User: An arginine on a helix, met by both chains of an antibody Fv, marks this site on a polymerase nucleotidyl transferase domain-containing protein from Hyphomicrobiales.

Target: MTQGGLSPSLDAAVERLRALAPVERVILFGSRARGDHDHDSDWDLCVLLNDDIPPGIYTPGAMWRAVRDLGLPIHVVPMRRSVYEAKRLDVNALAHDVAREGIVLFDEAAGPRP

Starting Fv: VH: QVQLQESGPGLVKPSETLSLTCTVSGFSVSTGAWHWVRQAPGKGLEWLGVILGGGITFYNTPFTSRLTISVDTSKNQFSLKLSSVTAADTAVYYCARKSRVAISHWGQGTLVTVSS VL: EIVLTQSPDFQSVTPKEKVTITCRASQSVEENLHWYQQKPDQSPKLLIKHATELESGIPSRFSGSGSGTDFTLTINSLEAEDAATYYCQQLYPFPFTFGQGTKLEIK

In silico complex, binder last:
Amino acid sequence: MTQGGLSPSLDAAVERLRALAPVERVILFGSRARGDHDHDSDWDLCVLLNDDIPPGIYTPGAMWRAVRDLGLPIHVVPMRRSVYEAKRLDVNALAHDVAREGIVLFDEAAGPRP
Amino acid sequence: QVQLQESGPGLVKPSETLSLTCTVSGFSVSTGAWHWVRQAPGKGLEWLGVILGGGITFYNTPFTSRLTISVDTSKNQFSLKLSSVTAADTAVYYCARKSRVAISHWGQGTLVTVSS
Amino acid sequence: EIVLTQSPDFQSVTPKEKVTITCRASQSVEENLHWYQQKPDQSPKLLIKHATELESGIPSRFSGSGSGTDFTLTINSLEAEDAATYYCQQLYPFPFTFGQGTKLEIK
């Protein structure tokens, strides 16, 4: 029997990240999005932030602390929206992999639709 | 190399649960993104949902209350259950696998008719 | 939900002609737009992935272009075997969606 219950934990992670920071998009990427993970693989979340954020506030560590108690090994990579847009076609950049194979969990541009 | 085969009853009565299984060979079901897509006769393709490795699921909006996708790693299968069916659920049902960027492998499809 | 609108819905075409099918997204999907071919009574087959990348084993007469909201599938010299229904699909945000389809027939 498989476990389909991981979605509530990712939904909770998205909500906590949105409460913490000016999030424009949350994208699941890496081996879990590709489906080539092992049991111990992290759940990699790329968090696109509004460009107007102050530097040094929304670090990977700060964002991880918001989600660390949800029972999943979540790794958070914050990125300014403009950095993502500038790099998403650069084959050597993380943004490229995120854009190509990532799964969008939240996008503020899509609005609050059921 | 990767092969997917749908199986299940071809006829389901209204109000009952449509239940299908996709048997996967050539790749482990525990690693991948496994989709269900349907096509009503003479109509276009409709995405139903996906289950990712690790068991996370996403369902198309009209189906969130009726659809369950699950994985059985011991049999290398993933499954679809659609409850409370009506004639509008009559369709060919495809299981499919997303590779890195796109859905690249499809089952042959199985027609399910909802009729009393 | 992202709506993908294909044009035309139907086209009767002569072999050897260049055929162009468009797909317009209701909001940007970046490059996450894919094209499928479906012949009668067959499963869909992936032709173009990530807007412009030809899938392995697909003839080079097929090509894709576009980014953001406007995408094009081109068949540079139509063969009789290319008579089929063509779908675009986005895999960017949930829910994933398909275009309504474009049916090509041979004159």

How should I read the comparisons?

Model: Every structure and binding effect here is a computational prediction, with no experimental measurement behind it. Each candidate is compared with the parent sequence, the best design so far. H: and L: mark the binder's heavy and light chains, and unprefixed residues belong to the target. Numbering is sequential along each chain.

User: If L:p.Glu53Trp were the only difference from the parent sequence, would binding remain the same?

Model: No, it is predicted to decrease. L:Glu53, in CDR-L2, forms a salt bridge with that helix arginine, Arg100. Tryptophan cannot be placed reliably, but losing the negative charge is a likely cause.

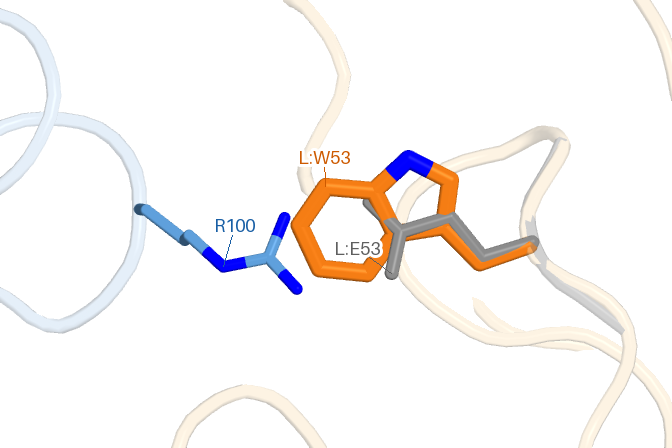
L:p.Glu53Trp is overlaid on the parent's pose beside Arg100, with the old side chain gray, the new one orange and the target blue. The close-ups each come from a single predicted structure, whose polar contacts are dashed; the description keeps to bonds found in a majority of the models.

User: Does H:p.Ile56Leu help or hurt?

Model: Neither, by prediction, so isoleucine stays. In CDR-H2 it rests against Ser7, Leu10 and Trp43. Leucine gives up only Ser7, while the H:Gly54 backbone gains a hydrogen bond to His37. Either hydrophobic shape seems to suit this patch.

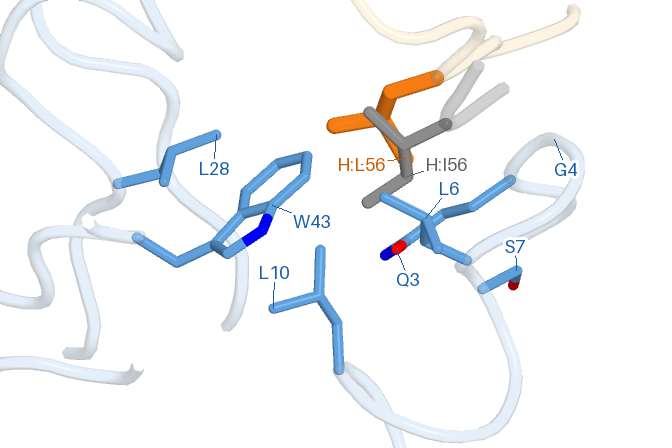
H:p.Ile56Leu is shown with Ser7, Leu10 and Trp43.

User: Could L:p.Pro93Arg give the binder a tighter hold?

Model: Yes, a much tighter predicted hold, and this candidate becomes the parent sequence. Both residues lie against Val104 from CDR-L3. Elsewhere, L:Phe96 gains contact with Ile103 and H:Ile56 loses Leu10. These shifts hardly explain so large a gain, though removing proline may let the loop settle better.

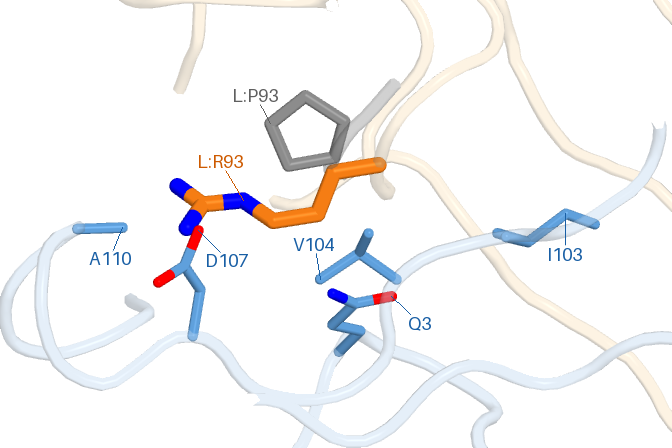
L:p.Pro93Arg is shown with Ile103, Val104 and Asp107.

User: Would H:p.Gly53Ser be preferred over the parent sequence for engaging the target?

Model: No, neither is expected to bind better, so glycine stays. H:Gly53, in CDR-H2, only grazes Arg32, His37 and Trp43. Serine touches and hydrogen-bonds to His37, and its backbone bonds to Arg32, yet these additions bring no evident benefit.

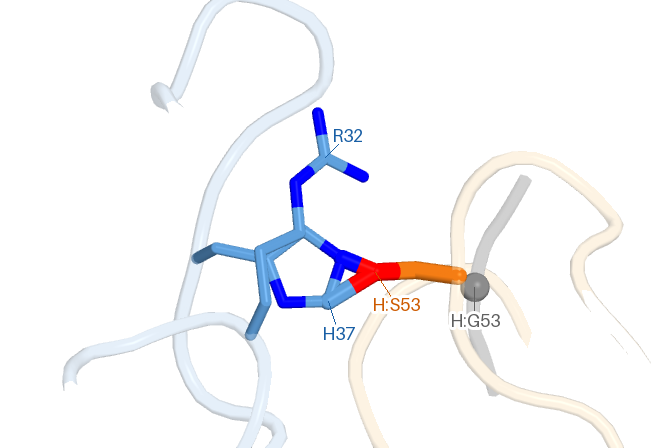
H:p.Gly53Ser is shown with Arg32 and His37.

User: Does L:p.Glu53Arg reduce affinity?

Model: Yes, computed affinity decreases. The salt bridge gives way to a positive side chain lying against the equally positive Arg100, which also loses its hydrogen bond from L:His50. L:Asn32 gains a bond to the Gly102 backbone, apparently too little to offset the charge reversal.

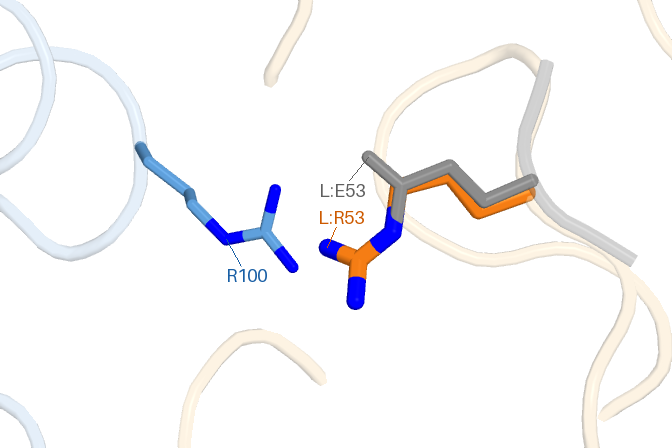
L:p.Glu53Arg is shown with Arg100.

User: With H:p.Gly53Leu as the only difference, would binding remain the same?

Model: No, it is expected to decrease. Leucine presses against His37, which glycine merely brushes. The loop may lack room for the bulk, or may need the flexibility of a small residue.

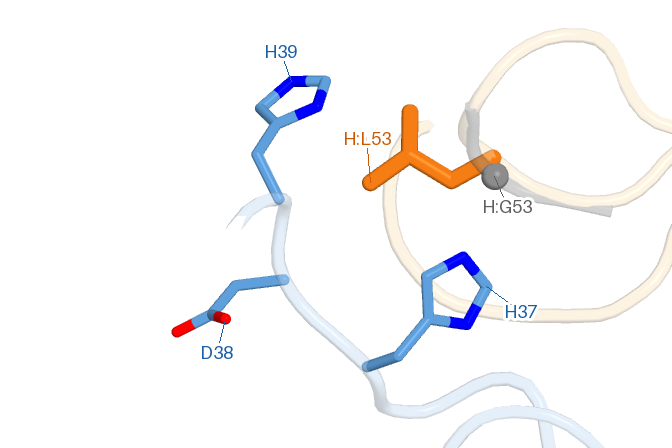
H:p.Gly53Leu is shown with His37, Asp38 and His39.

User: Does H:p.Tyr59Leu help or hurt?

Model: Neither, as modelled, and tyrosine is kept. Its ring, in CDR-H2, lies over Gly4 and Gly5, which leucine scarcely reaches. That contact seems to contribute little.

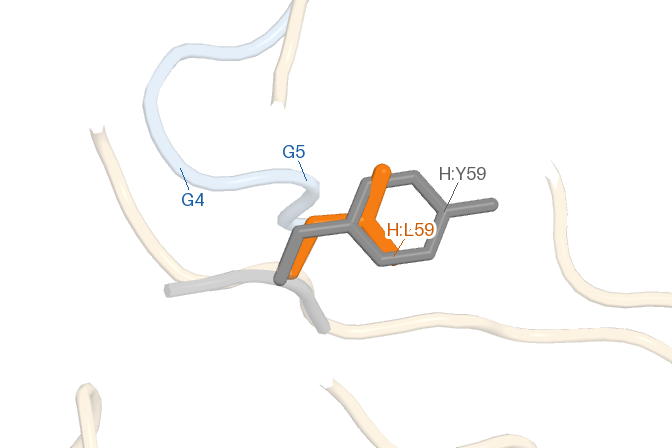
H:p.Tyr59Leu is shown with Gly4 and Gly5.

User: Could H:p.Thr31Ser tighten the hold?

Model: Yes, the predicted hold is tighter, and the substitution is carried forward. In CDR-H1, threonine only skims Gly35, Asp36 and His37. Serine hydrogen-bonds to the His37 backbone, and the H:Ser30 backbone also gains a bond to His37. Dropping the methyl group while keeping the hydroxyl probably lets the loops fit more closely.

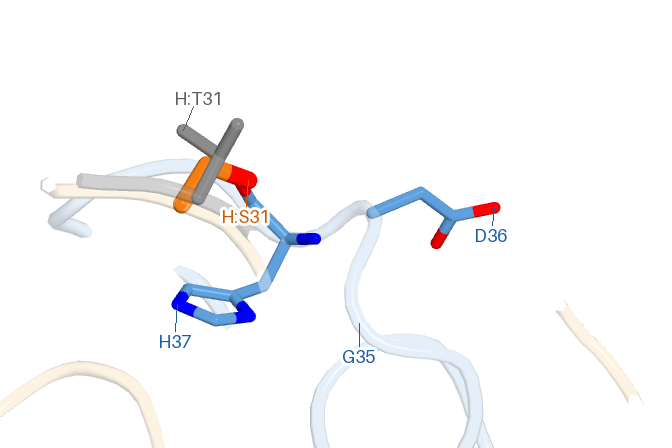
H:p.Thr31Ser is shown with Gly35, Asp36 and His37.

User: Would L:p.Phe94Leu be preferred over the parent sequence?

Model: No, the parent is predicted to bind better. L:Phe94, in CDR-L3, spans Ile103 and Leu105, whereas leucine reaches only Ile103. This hydrophobic strand seems to reward the ring's broader coverage.

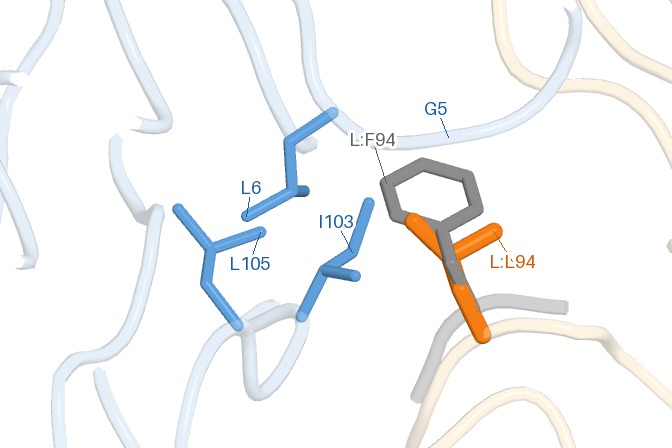
L:p.Phe94Leu is shown with Ile103 and Leu105.

User: Does H:p.Lys98Gln reduce affinity?

Model: Yes, predicted affinity falls sharply. H:Lys98, in CDR-H3, donates a hydrogen bond to the Ala33 backbone. Glutamine's placement is uncertain, so its contacts are unknown. Lysine's charge or reach may be what is missed.

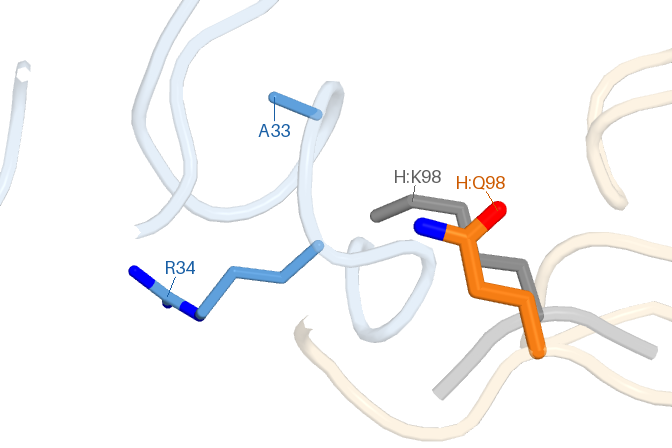
H:p.Lys98Gln is shown with Ala33 and Arg34.

User: If H:p.Ala33Asn were the only change, would binding stay the same?

Model: No, it is predicted to increase, making this the new parent sequence. The CDR-H1 alanine makes only glancing contact with Gly35, while asparagine hydrogen-bonds to the backbones of Arg32 and Ala33. H:Tyr59 gains contact with Gly5, and H:Gly32 loses its backbone bond with Gly35. The amide's new bonds plausibly outweigh that loss.

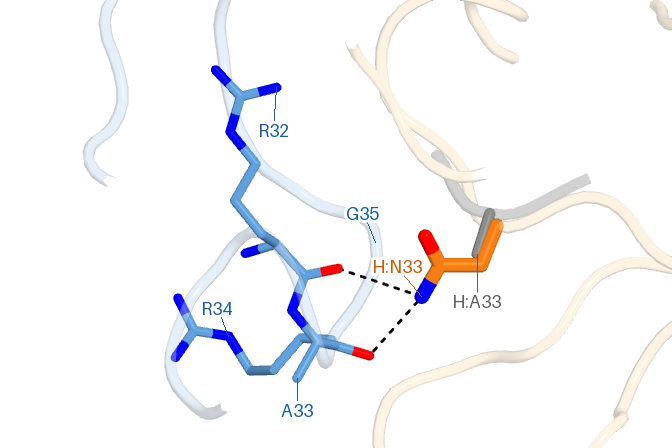
H:p.Ala33Asn is shown with Arg32, Ala33 and Gly35.

User: Does H:p.Lys98Arg help or hurt?

Model: Neither, in the predictions, so lysine stays. Arginine keeps the Ala33 bond, adds one to the Glu101 backbone and touches Ile103. Nearby, H:Arg100 trades packing against Arg34 for a backbone bond and loses its salt bridge with Asp97. L:Pro95 gains Pro114, while H:Tyr59 loses Gly5. The exchanges appear to cancel, and the contrast with glutamine suggests that a long, positive side chain matters.

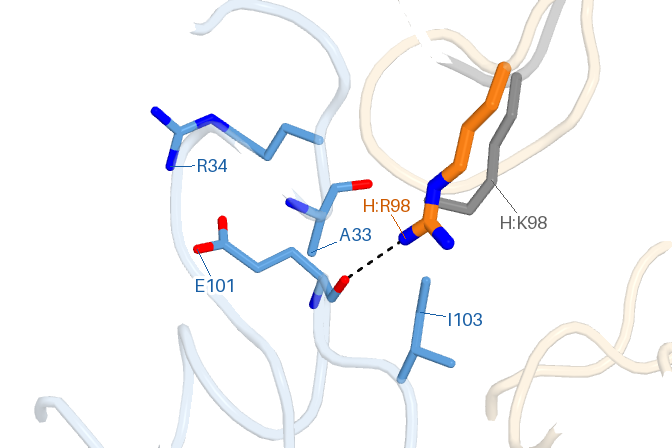
H:p.Lys98Arg is shown with Ala33, Glu101 and Ile103.

User: Could H:p.Gly53Tyr give a tighter hold?

Model: No, the modelled hold is far looser. Unlike glycine, the ring leans on Arg32, His37 and His39. However, H:Ser30 loses its bond to His37, H:Phe58 leaves Leu105 and H:Tyr59 leaves Gly5. Accommodating the ring seems to disturb the wider interface.

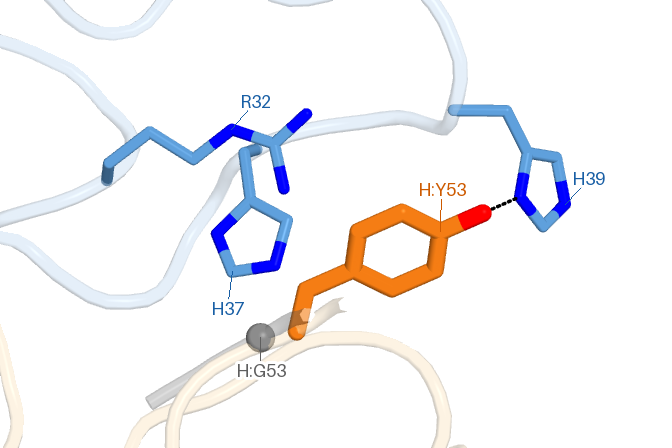
H:p.Gly53Tyr is shown with Arg32, His37 and His39.

User: Would H:p.Gly53Phe be preferred over the parent sequence?

Model: No, the parent is expected to bind better. Phenylalanine adds packing against Arg32 and His39 and a backbone bond to Arg32, but H:Ser30 again loses its bond to His37. H:Phe58 and H:Tyr59 keep their contacts, perhaps explaining why it costs less than tyrosine.

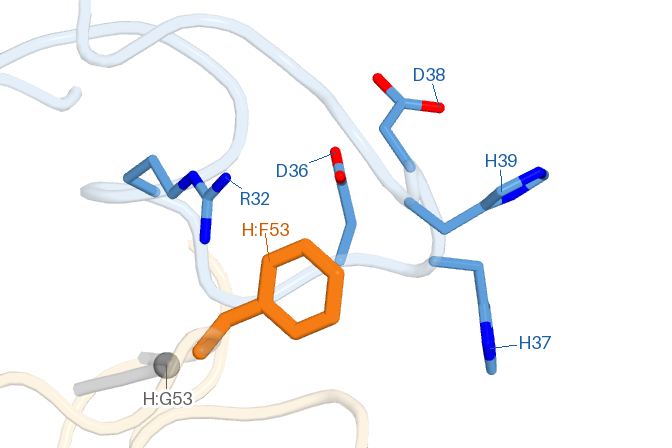
H:p.Gly53Phe is shown with Arg32, His37 and His39.

User: Does L:p.Glu53Tyr reduce affinity?

Model: Yes, computed affinity drops. Tyrosine rests against Arg100 but cannot form the salt bridge. L:Asn32 also loses its bond to the Ala99 backbone, although H:Ile56 regains Leu10. As with tryptophan and arginine, the missing negative charge is the likely cause.

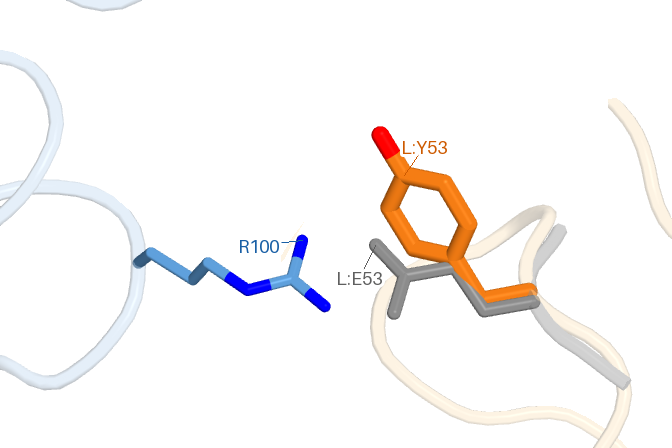
L:p.Glu53Tyr is shown with Arg100.

User: If H:p.Ser99Gly were the only difference, would binding remain the same?

Model: Yes, it is predicted to stay about the same, and serine is retained. Either residue in this CDR-H3 position only brushes Arg34. H:Arg100 loses contact with the target's Arg100, at no apparent cost.

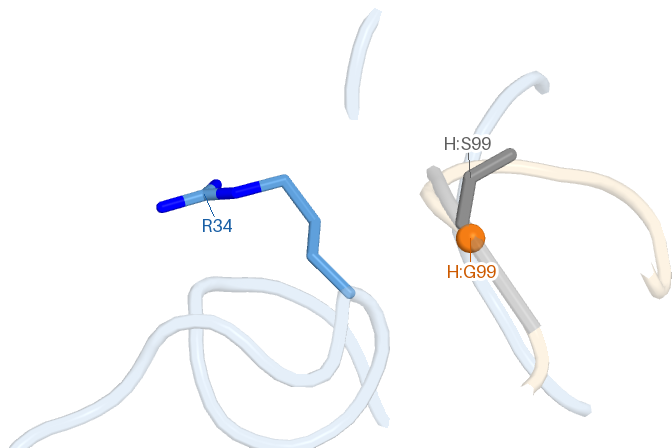
H:p.Ser99Gly is shown with Arg34.

User: Does L:p.Arg93Asn help or hurt?

Model: Neither, as computed, so arginine stays. Asparagine sits against Val104 just as arginine does. This suggests that the earlier gain owes more to removing proline than to adding charge.

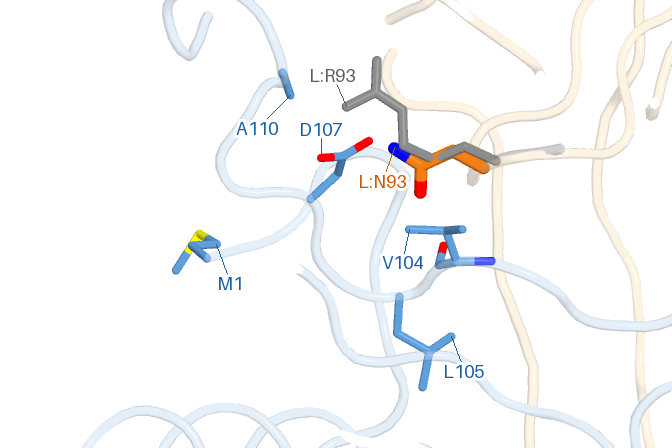
L:p.Arg93Asn is shown with Val104, Leu105 and Asp107.

User: Which design comes out best overall?

Model: The one carrying H:p.Thr31Ser/H:p.Ala33Asn/L:p.Pro93Arg. It is predicted to bind far better than the starting Fv, and its interface is modelled with confidence.

Final Fv: VH: QVQLQESGPGLVKPSETLSLTCTVSGFSVSSGNWHWVRQAPGKGLEWLGVILGGGITFYNTPFTSRLTISVDTSKNQFSLKLSSVTAADTAVYYCARKSRVAISHWGQGTLVTVSS VL: EIVLTQSPDFQSVTPKEKVTITCRASQSVEENLHWYQQKPDQSPKLLIKHATELESGIPSRFSGSGSGTDFTLTINSLEAEDAATYYCQQLYRFPFTFGQGTKLEIK

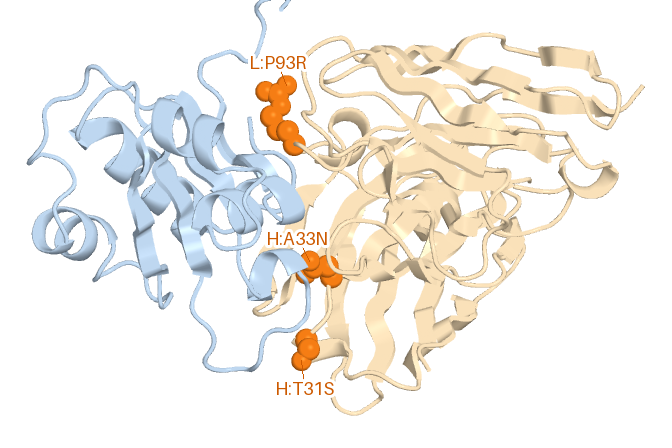
The whole complex shows the target in pale blue and the binder in pale orange, with the side chains of H:p.Thr31Ser/H:p.Ala33Asn/L:p.Pro93Arg as orange spheres.

User: What does this target want from a binder?

Model: The predictions favor a negative charge at L:Glu53, facing Arg100, and lysine or arginine at H:98, reaching the Ala33 backbone. Along the strand from Ile103 to Leu105, they favor the broad ring of L:Phe94, with arginine or asparagine in place of proline at L:93. The stretch from Arg32 to His37 suits compact hydrogen-bonding partners, H:Ser31 and H:Asn33, with glycine or serine at H:53.

The modelled interface also includes H:Leu52 and H:Ile56 against Trp43, H:Phe58 among the target's leucines, and salt bridges from L:Glu30, L:Glu31 and H:Arg100. Of these, only H:Ile56 is varied, so the importance of the others is uncertain.

The predictions argue against bulk at H:53, leucine at L:94, and removing the charge at L:53 or H:98. They favor added contacts only when the fit of the whole interface benefits.